The target is a DUF2508 family protein from Tissierellia: MANIIASKFKGEEKTEEQEIIESLRKAEREWKDKEEYFQYVTEPDLIDYAIYQLEASKIKYMYLLKKVKEIK

The starting design is a 91-residue minibinder: MSSLEKKAETNLNSFEFGIGITKELIEEAKEKGKADEVEVYEKELKEATEVYEKFKNSDPVKFLEENEELIKKQISILEQSVINLVDLLIQ

A model of the two together, with the target as the first chain:
């Protein structure tokens, strides 16, 4: 009975699973944005910065992908 | 290491990362019975791997300068594999 009622109201409350998936989607977009920036950057000092941002985005994505695999 | 050498190495790392993800995508698509998708992804993996091997076994700065548009194209395709894998995992 309680589980049925909670299920009806779930659409107004994000689950932990939904939050992780949303974070993964955000990480995908951040990675794609950092890859695009990296591909077009030409200023030597900014190239190092772009590389760090890109590599960090890959690490974040891999972490979140692992979390999604654990709950699916 | 020069700026161009750093860019070449970083592009090579992006190929490795994307190829790894595409292999995961193929396995997930096989598990879900997506035969048409598997065929497409296997072709893309083969093409990206061929470019990656040429890049890896060449003078990296020279290869980058001569093949910039090809590298960008392949990286973009590999990025789509990342999106496709997540789509498949959460469906």

The site is mostly helical. The target's W31, F38, I51, Y61 and M62 offer nonpolar surface among charged residues such as E35, D48 and K58, and the binder lays helices 1 and 3 against them. Every structure and binding effect here comes from computation rather than measurement. Each variant is compared with the parent sequence, the best design up to that point.

## Position 10: tyrosine

Q: T10, in binder helix 1, rests against the target's F38 and I51. What does T10Y do?

A: Predicted affinity is much lower. Tyrosine keeps both contacts, reaches the target's L54 and hydrogen-bonds to its E55, but binder S14 loses a hydrogen bond to target E35. The ring may fit only by disturbing its neighbors. T10 stays.

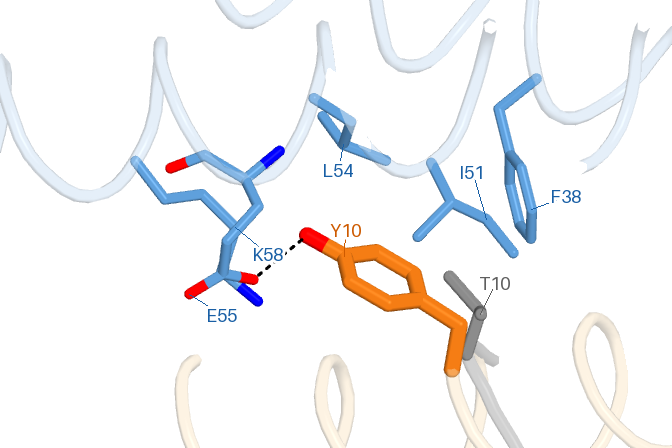
T10Y beside target F38, I51, L54 and E55, with the old side chain gray, the new one orange and target residues blue. Throughout, dashed lines are the polar contacts of just the one model drawn; the description keeps to bonds found in a majority of the models.

## Position 14: aspartate

Q: One turn along, binder S14 hydrogen-bonds to the target's E35 and K58. How does S14D fare?

A: It is predicted to destabilize the complex greatly, and no reliable binding arrangement emerges. Aspartate could attract K58, but its extra size and repulsion from E35 may outweigh that.

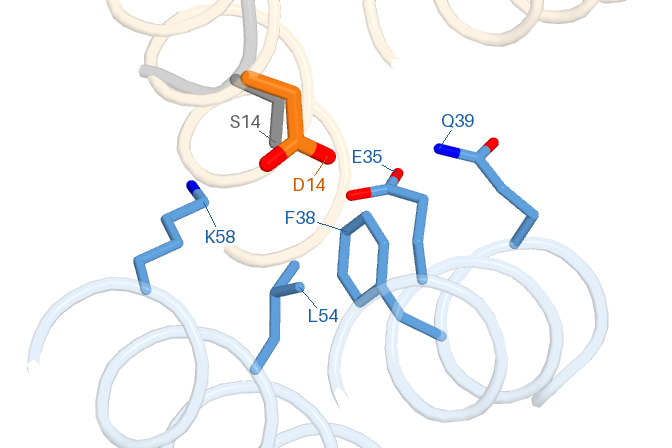
S14D laid onto the parent's pose, near target E35 and K58.

## Position 7: isoleucine

Q: K7, in binder helix 1, hydrogen-bonds to the backbone of target F38, Q39 and V41 while leaning on F38 and I47. What follows from K7I?

A: The variant is a far poorer predicted binder and cannot be placed with confidence. Isoleucine lacks the amino group that reaches those backbone oxygens, so an anchor is probably lost.

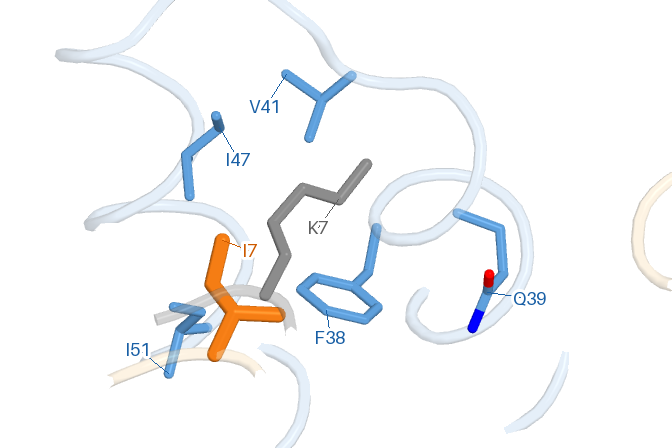
K7I overlaid on the parent's pose, with target F38, Q39, V41 and I47.

## Position 14: glutamine

Q: S14Q puts a longer, neutral side chain where serine bonds to target E35 and K58. Which way does the prediction move?

A: The modelled interaction gets much weaker. Glutamine lies against target F38 and L54 instead of making those bonds, and binder N11 loses its hydrogen bond to target Q39. Serine's short reach seems to matter.

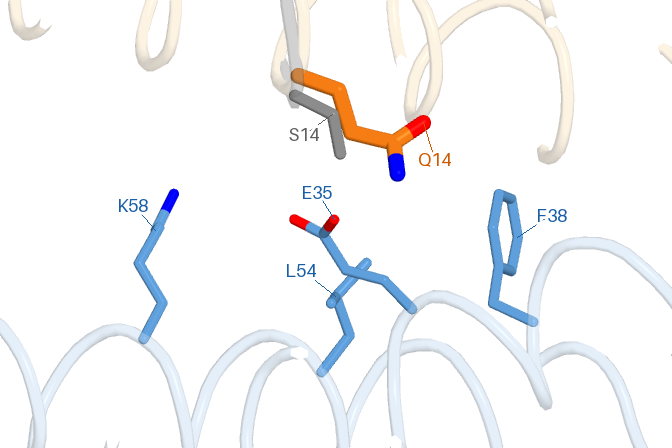
S14Q among target E35, F38, L54 and K58.

## Positions 6, 17 and 21

Q: In binder helix 1, K6 forms a salt bridge with target D48, F17 nestles among target W31, K58, Y61 and M62, and I21 grazes target Y61, M62 and L65. What do K6H, F17L and I21M do together?

A: The predicted effect is strongly negative. Histidine hydrogen-bonds to D48, methionine meets M62 and L65, and leucine retains only W31 and M62. Losing the ring or the salt bridge could be responsible, but the replacements cannot be separated.

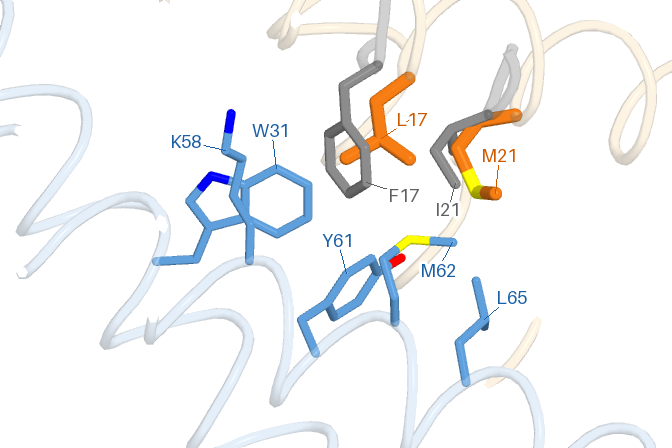
F17L and I21M against target W31, K58, Y61, M62 and L65.

## Position 17: tyrosine

Q: F17Y adds just a hydroxyl to the ring held by target W31, K58, Y61 and M62. Does it matter?

A: Predicted affinity is far lower, with no dependable pose. The hydroxyl may crowd the pocket or be buried without a partner.

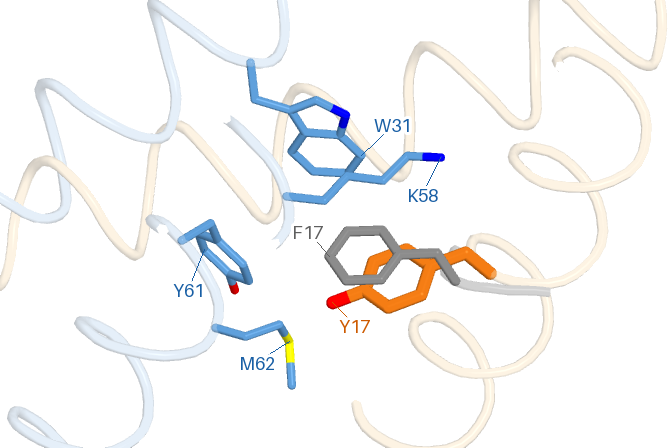
F17Y placed on the parent's pose, amid target W31, K58, Y61 and M62.

## Positions 14, 21 and 86

Q: Binder S14 bonds to target E35 and K58, and binder I21 only brushes the surface. V86, in helix 3, touches target L24, R25, E28 and Y61. What comes of S14Y, I21K and V86D?

A: This is a much poorer predicted binder, and its pose shifts. Tyrosine meets target W31, L54 and K58, lysine finds no lasting partner, and aspartate trades valine's packing for a salt bridge with R25. Added bulk and charge are both plausible causes, though neither is isolated.

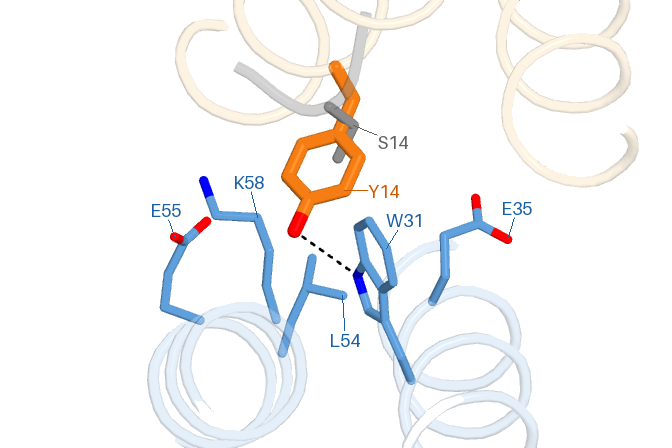
S14Y near target W31, E35, L54 and K58.

## Position 17: serine

Q: F17S exchanges the ring that contacts target W31, K58, Y61 and M62 for a small polar group. What happens?

A: The modelled interaction weakens sharply, leaving the binder's placement uncertain. Serine presumably leaves the nonpolar pocket unfilled.

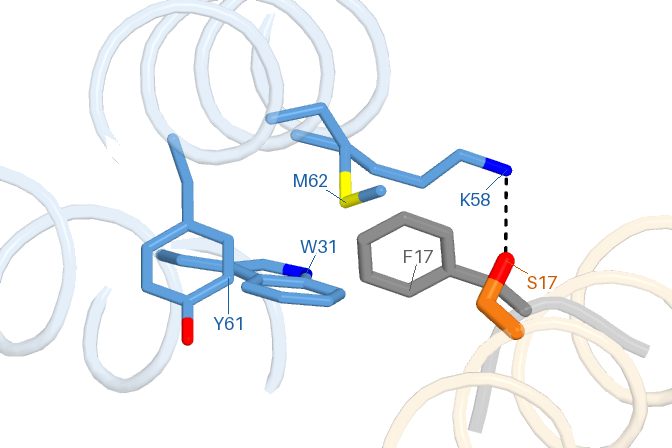
F17S with target W31, K58, Y61 and M62.

## Position 86: lysine

Q: Binder V86 sits against target L24, R25, E28 and Y61. How does V86K compare?

A: Its predicted effect is heavily negative, and no convincing pose results. Lysine could pair with the glutamate, but this spot may prefer a compact, uncharged side chain, consistent with the variant containing V86D.

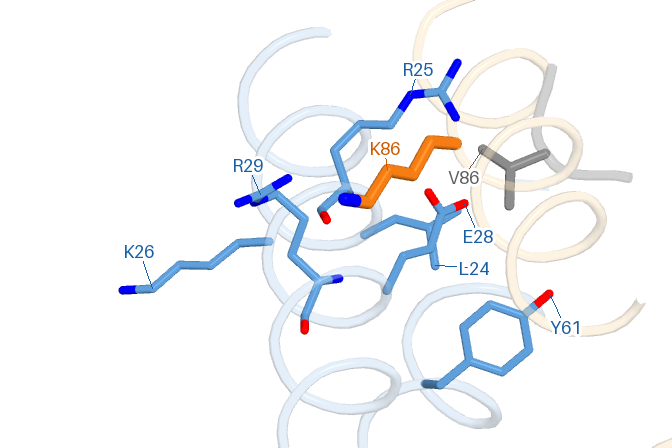
V86K superimposed on the parent's pose, near target L24, R25, E28 and Y61.

## Position 7: methionine

Q: Binder K7 lies along target F38 and I47 and bonds to the nearby backbone. What about K7M, similar in shape but uncharged?

A: Predicted affinity is much lower, and the pose is unresolved. Isoleucine and methionine together suggest that nonpolar packing cannot substitute for lysine's charged tip. The starting design is still the parent sequence.

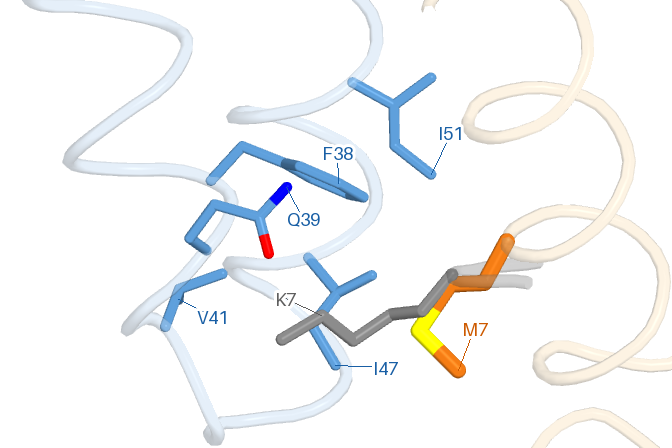
K7M laid onto the parent's pose, beside target F38, Q39, V41 and I47.

## Position 79: arginine

Q: E79, in binder helix 3, touches the target's E35, which is also negative. What does reversing the charge with E79R do?

A: It is predicted to stabilize the complex. Arginine lies along target W31 and K32 and forms a salt bridge with target E36. Exchanging repulsion for attraction probably explains the gain, even though binder K7 loses some backbone bonds. E79R enters the parent sequence.

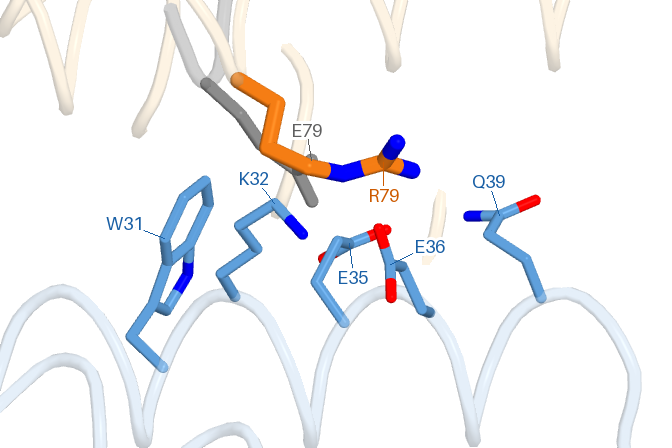
E79R beside target W31, K32, E35 and E36.

## Positions 24, 75 and 90

Q: Binder E24, in helix 1, pairs with target K69. In helix 3, I75 now touches target Q39, and I90 touches target I21 and R25. How do E24H, I75T and I90F fare?

A: The modelled interaction gets weaker. Phenylalanine reaches the target's I21, V68 and K72, but histidine has no consistent contact and threonine only skims target E35 and Q39. Binder R79 also loses its salt bridge. The lost charge pairs may outweigh the new packing, and none of these replacements is kept.

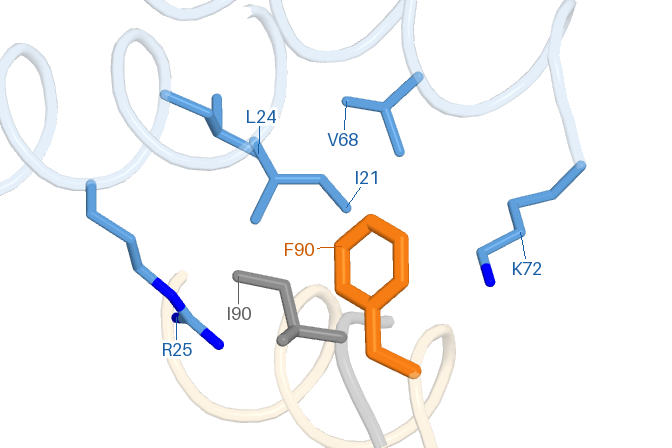
I90F near the target's I21, R25, V68 and K72.

## Position 10: phenylalanine

Q: Binder T10 still contacts target F38 and I51. What does T10F, a ring without a hydroxyl, bring?

A: The predicted effect is large and negative. Like tyrosine, it extends to target L54 and E55, and here binder F17 and I21 lose contact with target Y61. Both rings fare badly, pointing to bulk that unsettles helix 1.

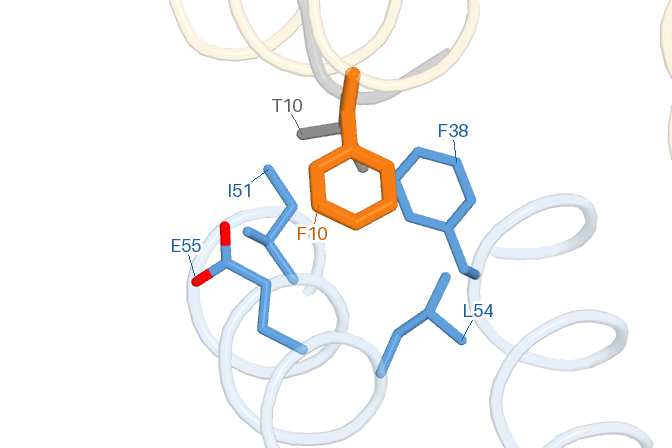
T10F against target F38, I51, L54 and E55.

## Positions 11, 21 and 82

Q: In binder helix 1, N11 hydrogen-bonds to target Q39 and I21 touches target Y61. V82, in helix 3, meets target W31 and Y61. What results from N11Y, I21L and V82I?

A: Predicted affinity is higher. On the target, tyrosine covers F38 and Q39, leucine settles against M62 and L65, and isoleucine keeps W31 and Y61. Binder K7 regains its backbone bonds, and binder E28 pairs with target K69. Better nonpolar fit is a likely reason, though no single replacement can be credited. All three join the parent sequence.

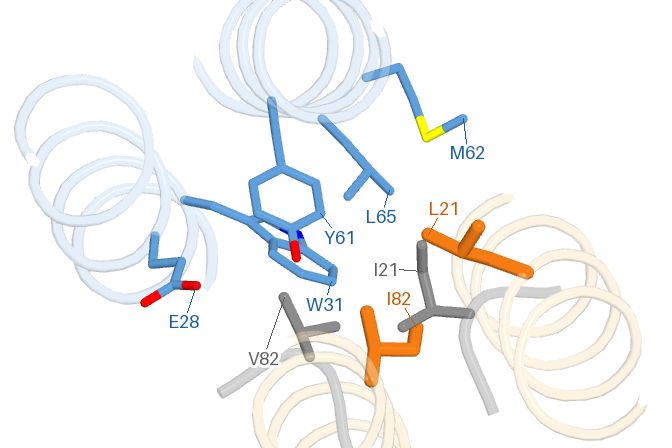
V82I and I21L with target W31, Y61, M62 and L65.

## Position 79: glutamine

Q: Binder R79 now forms its salt bridge with target E35, while lying against target W31 and the similarly charged K32. What does the neutral R79Q do?

A: It makes a poorer predicted binder. Glutamine keeps only the W31 contact, suggesting that arginine's salt bridge and reach are worth more than any repulsion from K32 costs. R79 stays.

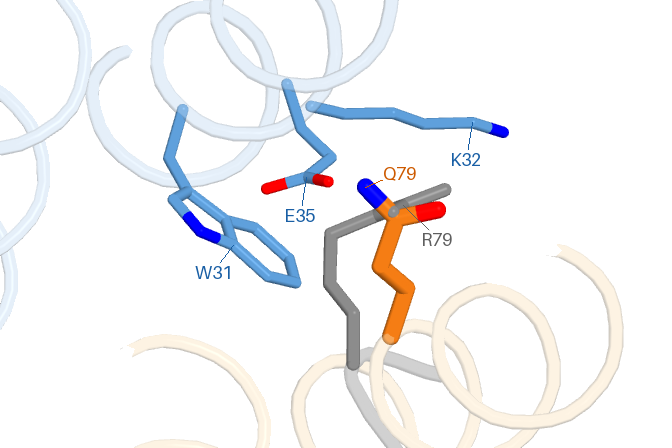
R79Q near target W31, K32 and E35.

## Position 11: phenylalanine

Q: Binder Y11 rests on target F38 and Q39. What happens when Y11F removes its hydroxyl?

A: Predicted affinity is about unchanged. Phenylalanine makes the same contacts, so the ring appears to do the work. The parent sequence keeps Y11.

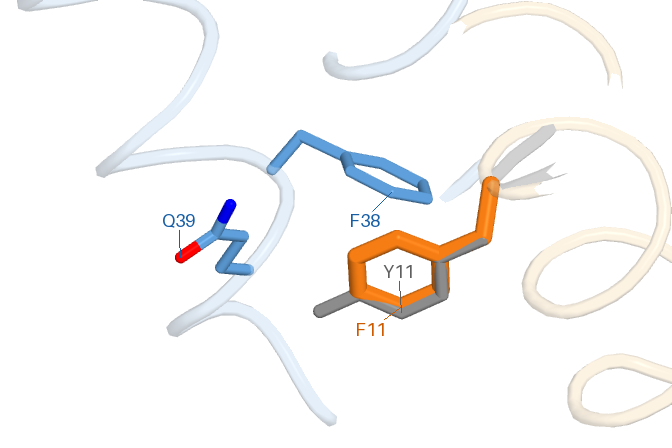
Y11F against target F38 and Q39.

## What this target wants

The best design carries N11Y, I21L, E79R and V82I, and is a far better predicted binder than the start, with a confidently modelled interface: MSSLEKKAETYLNSFEFGIGLTKELIEEAKEKGKADEVEVYEKELKEATEVYEKFKNSDPVKFLEENEELIKKQISILRQSIINLVDLLIQ

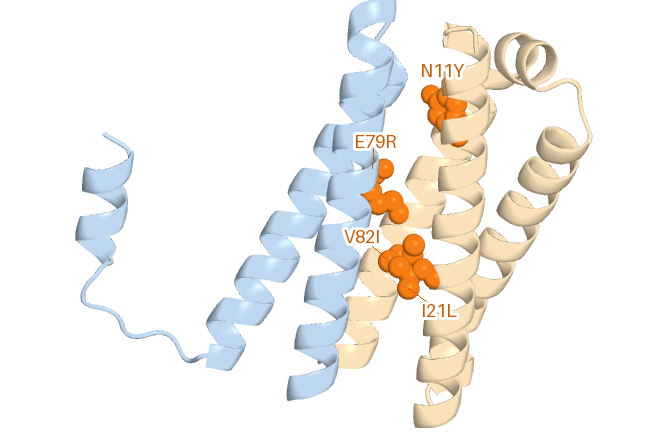
The final complex, with the target pale blue, the binder pale orange and side chains that differ from the start as orange spheres.

Along binder helix 1, the predictions favor lysine at 7 to reach the target's backbone, small side chains at 10 and 14, and phenylalanine at 17 against target W31, K58 and M62. In helix 3, they favor arginine at 79, near target E35 and E36, and compact, nonpolar valine at 86. An aromatic ring at 11, leucine at 21 and isoleucine at 82 are favored as a group. Salt bridges from binder K6, E24 and D87 to target D48, K69 and R25, respectively, border this core, although none is tested alone.

The predictions disfavor nonpolar replacements at 7, rings at 10, larger residues at 14, a shrunken or hydroxylated side chain at 17, loss of the positive charge at 79, and charge at 86. They also caution against judging a replacement by its own new contacts, since these can come with losses elsewhere along the interface.